# Fitting a minibinder to the strands of a coil containing protein

An exposed patch of β-sheet poses a double chemical problem. Its free backbone groups need hydrogen-bond partners, while its nonpolar side chains need cover that does not strand nearby charges away from water. Here the target, a coil containing protein, presents such a surface to a 74-residue minibinder.

Target sequence: MNLYLISQDENTDYDTYDSAIVAAENDKEAVMIHPDGDGAEWGGRYSAWASNPINVTATEIGKADKSVEKGIVLTSFNAG

Starting binder: MRRRLSRRLRETGSNGSYLDVRAVREGDRYRVSLEVKVTSPRRVRVAPASGFEVYEEALDEIFRLAEKAARLLR

Predicted starting complex, target first:
Amino acid sequence: MNLYLISQDENTDYDTYDSAIVAAENDKEAVMIHPDGDGAEWGGRYSAWASNPINVTATEIGKADKSVEKGIVLTSFNAG
Amino acid sequence: MRRRLSRRLRETGSNGSYLDVRAVREGDRYRVSLEVKVTSPRRVRVAPASGFEVYEEALDEIFRLAEKAARLLR
């Protein structure tokens, strides 16, 4: 399993995420992970992230042991 | 062949939250662990975990994110 930095610059308002570190099997899975977690709505009225996974960039930054749970490891949130 | 602490961020918040990120050099890579207690899910989301091995060139970026998270704990 790999470790990715996911980032976006589409939504730079207050109270948004600019990036996060996630554990995922590949970059296609990584861009589908929303920093608000499972069930988060993409592109909603109060969205804190990109409107669509196509606007997210994933960069491999390392490896995660098999025991690590997939998903969010650490988020970068811009509080207003 | 001893592991050596290469970099650490530790921050304690006002409500009992804390974040402790440690990087230990193991050859040409860094082994990174996060210890965390977080009470604000939208502000700081950190999964407590060990078992990350990060590329040397990525270490600064990981700590940049960790430092931002630590400021939100205050």
């Amino acid at each position: 399993m790999n470790l990715y930095l996911i980032s976006q610059d589409e939504n730079t308002d207050y109270d948004t995420y600019d990036s996060a570190i996630v554990a995922a099997e590949n970059d296609k899975e990584a861009v589908m992970i929303h920093p608000d977690g499972d069930g988060a709505e993409w592109g909603g009225r109060y969205s804190a992230w990109a409107s669509n996974p196509i606007n997210v960039t994933a960069t491999e930054i390392g490896k995660a042991d098999k025991s690590v749970e997939k998903g969010i490891v650490l988020t970068s949130f811009n509080a207003g | 062949m001893r592991r050596r602490l290469s970099r650490r961020l530790r921050e304690t918040g006002s409500n009992g939250s804390y974040l402790d990120v440690r990087a230990v050099r193991e050859g040409d890579r860094y082994r990174v662990s996060l210890e965390v207690k977080v009470t604000s899910p939208r502000r700081v989301r950190v999964a407590p975990a060990s078992g990350f091995e990060v590329y040397e060139e990525a270490l600064d970026e990981i700590f940049r994110l960790a430092e931002k998270a630590a400021r939100l704990l205050r």

All structures and binding outcomes below are computed predictions, with no affinity measurements behind them.

The starting binder pairs its backbone with target Lys63, Asp65, Val73 and Thr75, and lays a helix across target Leu5, Ile21 and Leu74. Each mutant is compared with the parent sequence, meaning the best design so far. All swaps are in the binder, and target residues are identified as such.

## R45M + A47V + E53Y + I62Y

Arg45 hydrogen-bonds to target Pro35 and Thr75, Ala47 and Glu53 pair with the backbone of target Val73 and Lys63, and Ile62 rests on target Ile21 and Ile61. Given these swaps, the mutant is expected to fall far short of the parent sequence in binding.

The binder docks differently, with Met45 on target Leu5, Val47 on target Ser76, and neither tyrosine in steady contact. Disturbing several anchors together probably undoes the original alignment.

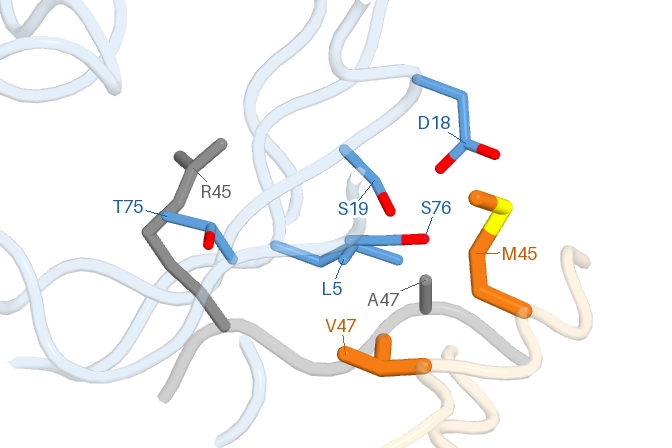
R45M and A47V near target Leu5, Thr75 and Ser76, with the old binder overlaid on the new pose, old side chains gray, new ones orange and target residues blue. In every panel, a dashed line is a polar contact in that particular model; the discussion ignores those that don't recur across predictions.

## R43H + I62V + E67R

Arg43 lies against target Phe77, Ile62 covers target Ile21 and Ile61, and Glu67 has no steady partner. Relative to the parent sequence, these swaps strengthen the predicted association and are carried forward.

His43 retains target Phe77, Val62 retains target Ile21, and Arg67 stays free. Binder Arg64 gains a hydrogen bond to target Ser19. The smaller valine may let the helix settle, although no swap is tested alone.

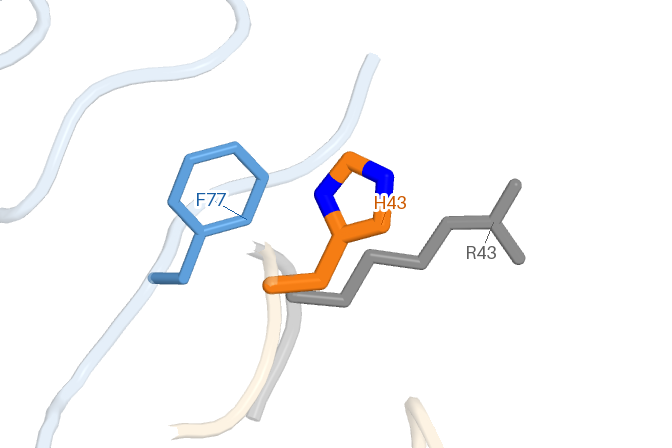
R43H beside target Phe77.

## R31Y + H43W + V62F

Arg31 forms a salt bridge with target Asp65, while His43 and Val62 touch target Phe77 and Ile21. After these swaps, the binder is predicted to bind far more loosely.

The pose changes, and none of the new rings finds a steady partner. This second aromatic at position 62 again accompanies a displaced binder, suggesting limited room there.

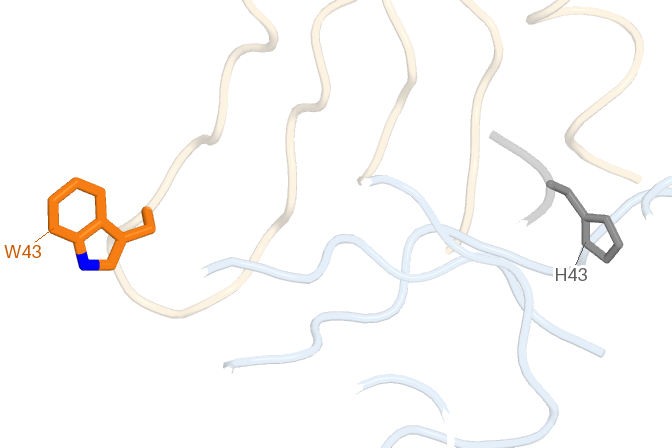
H43W with the old binder overlaid on the new pose and no target residue close enough to draw.

## L19V + A47I + E53Y + V54G

Leu19 has no steady target contact, Ala47 and Glu53 supply backbone pairing, and Val54 grazes target Leu3, Ile61 and Gly62. These swaps yield a binder expected to grip far less firmly.

No reliable docking emerges, so contacts cannot explain the result. Glycine favors strand structure much less than valine does and may loosen the pairing segment.

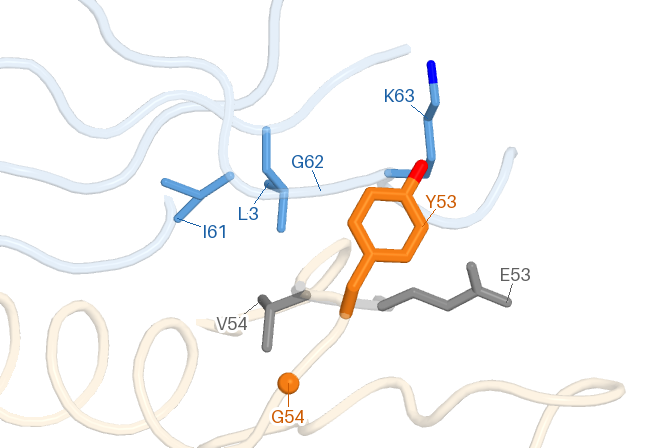
E53Y and V54G overlaid on the earlier pose, near target Leu3, Ile61, Gly62 and Lys63.

## V54I + E61D + V62L

Val54 only skims the target, while Glu61 touches target Leu5 and Val62 touches target Ile21. In a word, the predicted effect is neutral, and the parent sequence stays.

Ile54 now meets target Leu3 and Ile61, and Asp61 and Leu62 preserve their predecessors' contacts. However, binder Arg31 and Arg64 lose their polar links. Added packing may simply offset those losses.

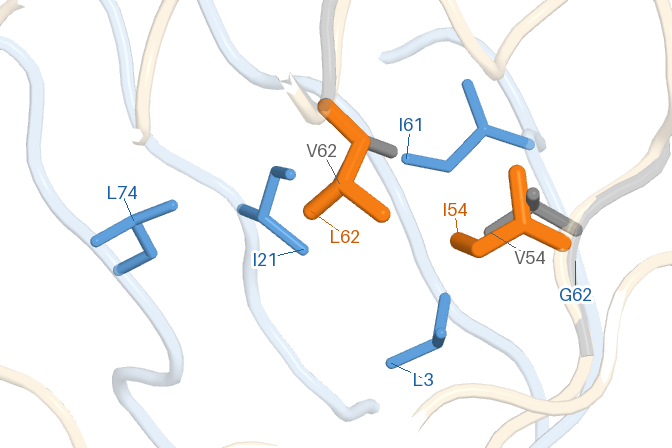
V54I and V62L among target Leu3, Ile21, Ile61 and Leu74.

## R31P + A47F + Y55R + L65I

Arg31 pairs with target Asp65, Ala47 with target Val73, and Tyr55 lies along target Glu60 to Gly62. Leu65 spans target Leu5, Ala20, Ile21, Leu74 and Ser76. This combination merits a look because it impairs predicted binding.

Arg55 forms a salt bridge with target Glu60, but Pro31 loses the one to Asp65, and Phe47 touches Val73 without the backbone bond. Ile65 gains target Thr75 while releasing Leu5 and Ala20. Isoleucine branches closer to the backbone, which may explain its different reach.

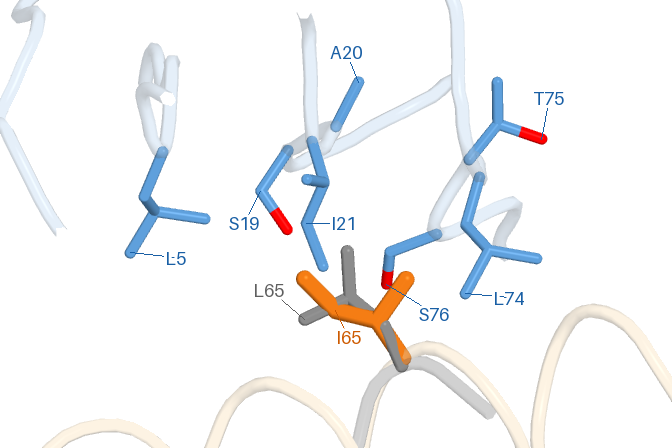
L65I among target Leu5, Ala20, Ile21, Leu74 and Ser76.

## R64A + L65V + L72R

Arg64 hydrogen-bonds to target Ser19, Leu65 fills the central nonpolar patch, and Leu72 meets target Phe77. Given these swaps, the mutant is expected to trail the parent sequence.

Arg72 still touches target Phe77, but Ala64 reaches nothing and Val65 misses target Leu5 and Ala20. Binder Lys68 also loses hydrogen bonds to target Ser76 and Asn78. Shorter side chains probably leave the helix poorly supported.

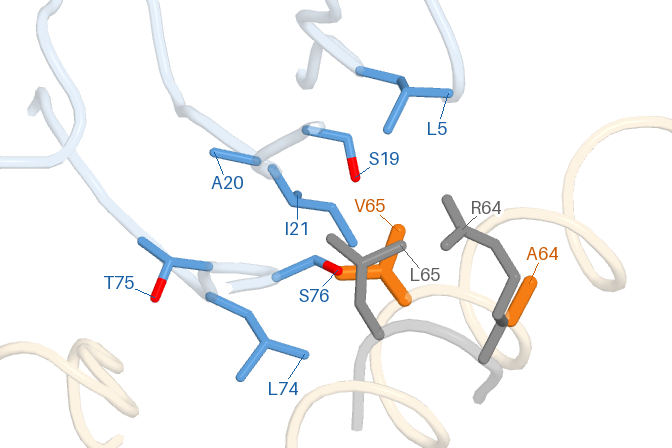
L65V and R64A near target Leu5, Ser19, Ala20 and Ile21.

## V36P + H43R + Y55P + A58V

Val36 has no steady target partner, His43 touches target Phe77, and Tyr55 and Ala58 both contact target Ile61. These swaps weaken the modelled association.

Arg43 adds target Tyr17 and a salt bridge with Asp36, and Val58 keeps Ile61. Pro55 loses the backbone pairing, while binder Glu61 and Val62 lose their contacts. Proline lacks an amide hydrogen, so Pro36 could also disrupt the binder's own sheet.

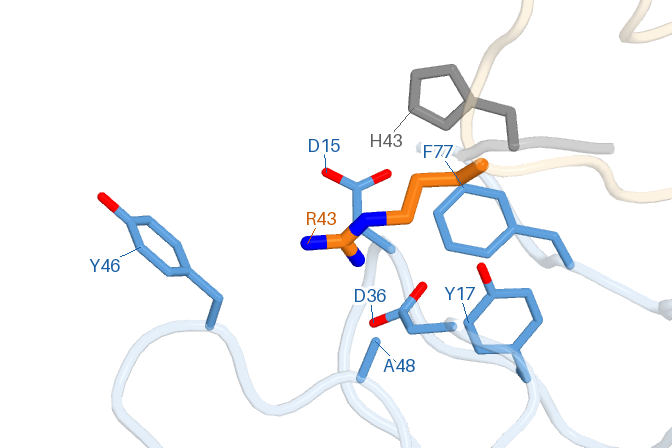
H43R near target Tyr17, Asp36 and Phe77.

## H43R + V46L + A58V

His43, Val46 and Ala58 rest on target Phe77, Leu74 and Ile61, respectively. After these swaps, the binder is predicted to bind more loosely.

Leu46 and Val58 keep the same partners, but Arg43 only brushes target Tyr17 and Asp36, so its earlier salt bridge depends on context. Binder Arg45 loses backbone pairing with target Thr75. Extra bulk may be nudging the chains apart.

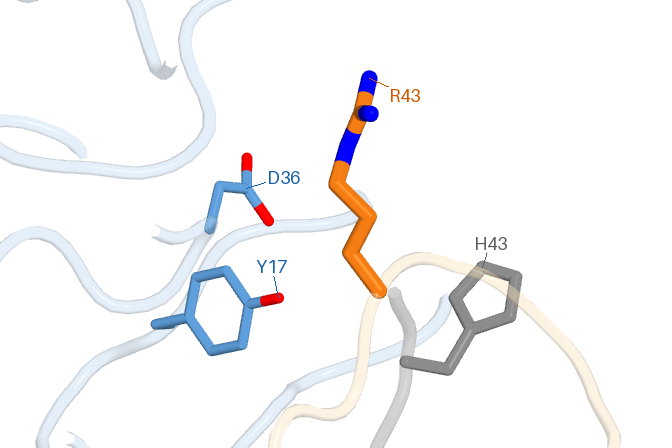
H43R near target Tyr17 and Asp36, with the old binder overlaid on the new pose.

## F52M + A58I + L65I + K68L

Phe52 covers target Leu3 and Val73, Ala58 touches target Ile61, and Leu65 occupies the central patch. Lys68 forms a salt bridge with target Asp18 and hydrogen bonds to Ser76 and Asn78. The swaps yield a binder with a weaker predicted grip.

Met52 and Ile58 retain their partners, while Ile65 again misses target Leu5 and Ala20. Leu68 touches target Ser76 but cannot replace lysine's charge or hydrogen bonds, a likely cost at this polar rim.

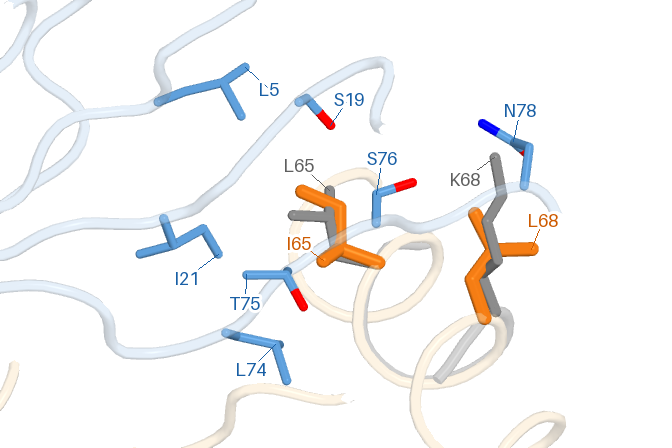
L65I and K68L near target Leu5, Ile21, Ser76 and Asn78.

## T12R + A49N + S50A + A69S

Thr12 and Ala49 lack steady target contacts. Ser50 grazes target Val68 and Val73, and Ala69 grazes target Leu74 and Thr75. In a word, predicted binding is better, and this mutant becomes the parent sequence.

Ser69 hydrogen-bonds to the backbone of target Thr75, while the other new residues make little or no contact. Binder His43 gains a hydrogen bond to target Tyr17, although Arg45 loses its Thr75 pairing. A small hydroxyl plausibly satisfies the backbone without crowding it, but its contribution is not isolated.

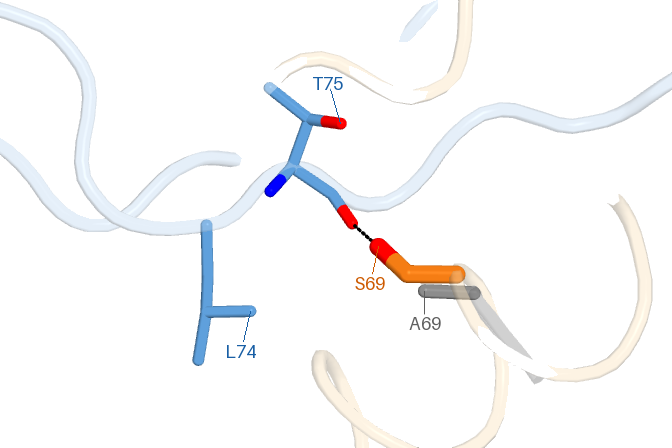
A69S beside target Leu74 and Thr75.

## R42W + E53L + R64Y + A66L

Arg42 currently has no steady partner, Glu53 pairs with and lies against target Lys63, and Ala66 skims target Leu74. Arg64 now engages target Asp18, Ser19 and Ser76. This set deserves attention because it greatly impairs predicted binding.

Leu66 reaches target Leu74 and Trp42 brushes target Tyr17, but Leu53 keeps only the backbone bond and Tyr64 loses arginine's polar network. The added nonpolar surface seems poor compensation for complementary charges.

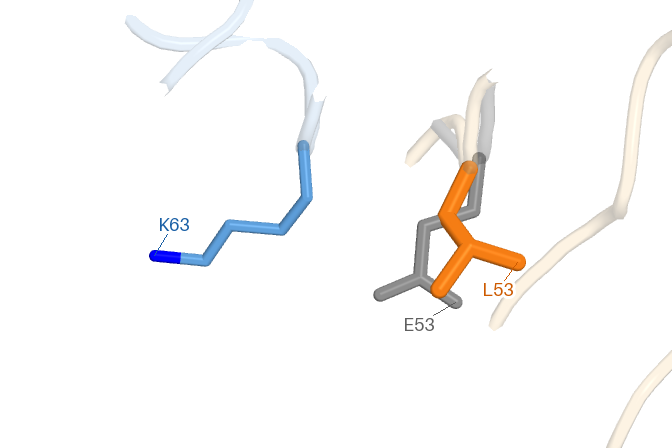
E53L beside target Lys63.

## R31D + L34Q + R45A + K68A

Arg31 and Lys68 form salt bridges with target Asp65 and Asp18. Leu34 touches target Leu74, and Arg45 engages target Pro35 and Asp36. Given these swaps, the mutant is expected to fall short of the parent sequence.

Gln34 adds a hydrogen bond to the backbone of target Val73, but both salt bridges disappear and Ala45 touches only target Ile72. Removing positive charge beside target aspartates is the likely penalty.

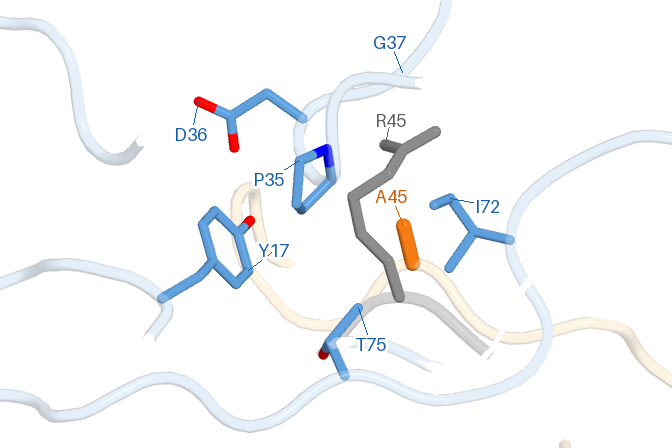
R45A near target Pro35, Asp36 and Ile72.

## L34F + Y55F + E61N + R64F

Leu34 touches target Leu74, Tyr55 hydrogen-bonds to target Glu60, Glu61 meets target Leu5, and Arg64 binds the polar rim. Relative to the parent sequence, the swaps sharply weaken the computed association.

Phe34 adds target Val73, Asn61 retains Leu5, and Phe55 keeps its packing but loses the hydroxyl's bond. Phe64 has no steady partner, again suggesting that a ring suits this rim poorly.

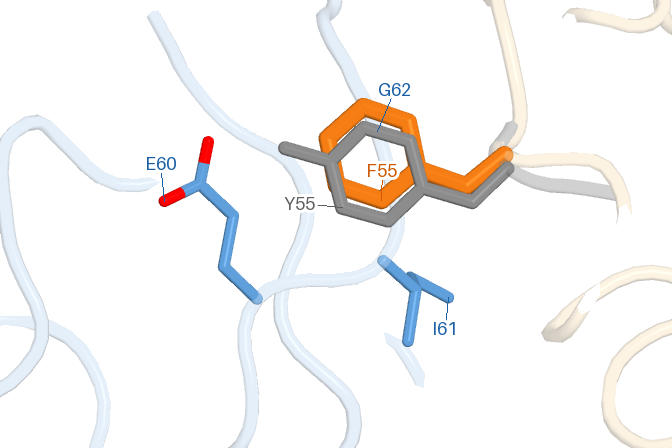
Y55F along target Glu60, Ile61 and Gly62.

## R31T + E53R + L65M

Arg31 pairs with target Asp65, Glu53 with target Lys63, and Leu65 covers target Ala20, Ile21 and Leu74 to Ser76. After these swaps, predicted binding is much looser.

Met65 keeps those contacts and adds target Leu5, so lost coverage there is no explanation. Thr31 forfeits the salt bridge, and Arg53 preserves backbone pairing but brings positive charge beside target Lys63. Electrostatics may therefore account for the decline.

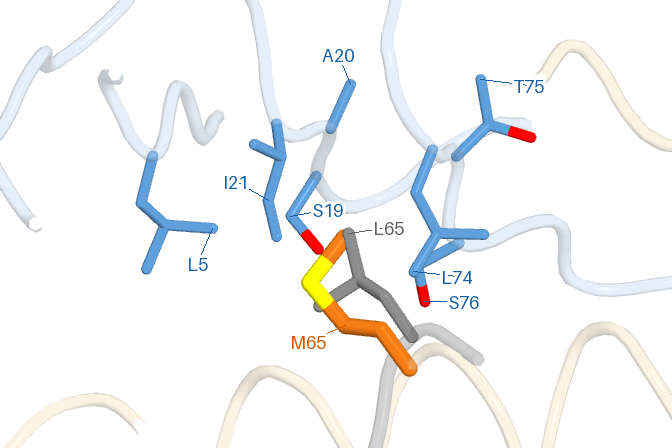
L65M among target Leu5, Ala20, Ile21 and Leu74.

## L65Y + A66N + L72M

Leu65 sits in the central patch, Ala66 lightly touches target Leu74, and Leu72 rests on target Phe77. These swaps yield a binder predicted to grip far less firmly.

The complex has no dependable pose. Tyrosine may be too large for the space leucine fills, and asparagine is a poor helix former, but neither explanation can be checked against contacts.

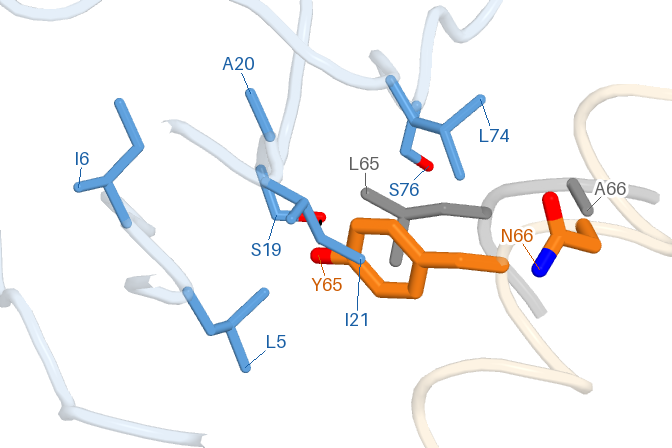
L65Y and A66N near target Leu5, Ile21, Leu74 and Ser76.

## Y30W + V36A + Y55S

Tyr30 and Val36 lack steady target contacts. Tyr55 hydrogen-bonds to target Glu60 and pairs with the backbone of target Ile61. The predicted verdict is better, and the swaps are kept.

Trp30 and Ala36 make no steady contact, and Ser55 only grazes target Ile61. Elsewhere, binder Arg42 regains a salt bridge with target Asp36, and Arg45 recovers backbone pairing with target Thr75. The swapped residues' contacts do not explain the gain, which may reflect an adjustment of the binder's fold.

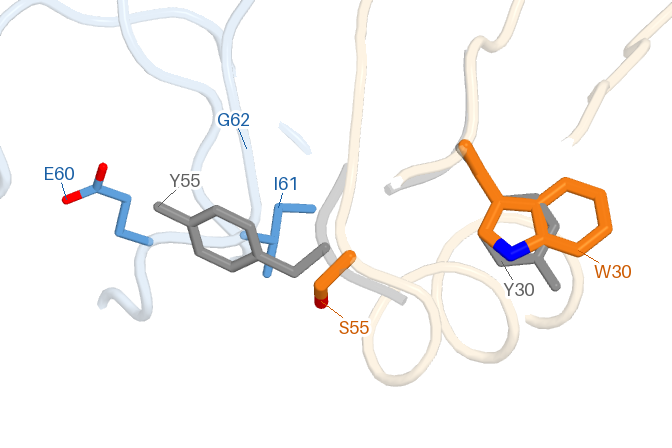
Y55S and Y30W, with target Glu60, Ile61 and Gly62.

## What this target wants from a binder

The best design combines R43H + I62V + E67R, T12R + A49N + S50A + A69S, and Y30W + V36A + Y55S. It is predicted to bind far better than the starting binder, with a confidently modelled interface.

Final binder: MRRRLSRRLRERGSNGSYLDVRAVREGDRWRVSLEAKVTSPRHVRVAPNAGFEVSEEALDEVFRLARKSARLLR

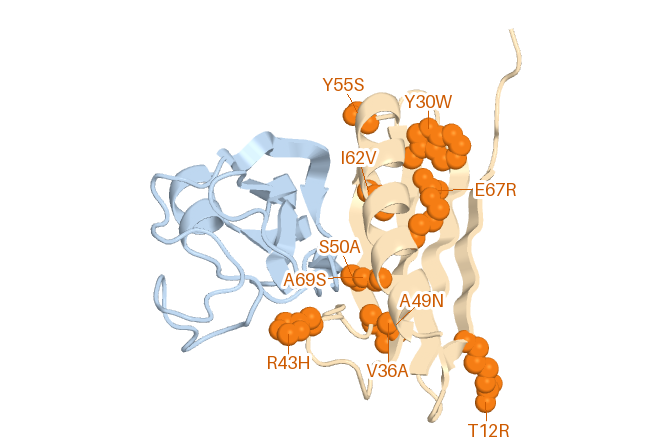
The final complex, with the target pale blue, the binder pale orange and side chains that differ from the start shown as orange spheres.

Because the swaps come in groups, preferences at single positions remain inferences. The predictions favor preserving the backbone pairing of binder Arg45, Ala47, Gly51 and Glu53 with target Thr75, Val73, Asp65 and Lys63. At the center they favor modest nonpolar side chains: Leu65 across the patch around target Ile21 and Leu74, valine or leucine at 62, Ala58 on target Ile61 and Val46 on target Leu74. Binder Phe52 covers target Leu3, and His43 and Leu72 cover target Phe77.

Around this center, the predictions favor Arg31, Arg42 and Lys68 facing target Asp65, Asp36 and Asp18, Glu53 beside target Lys63, and a small hydroxyl at 69 for the backbone of target Thr75. Arg64 is also worth retaining, although it has no steady contact in the final model, whereas Tyr55 is dispensable. The changes to avoid are those that accompany weaker predicted binding: aromatic rings at 62 or 64, larger residues at 47 or 58, replacement of Leu65 or Glu53, prolines in the sheet, and loss of positive charge near the target's aspartates.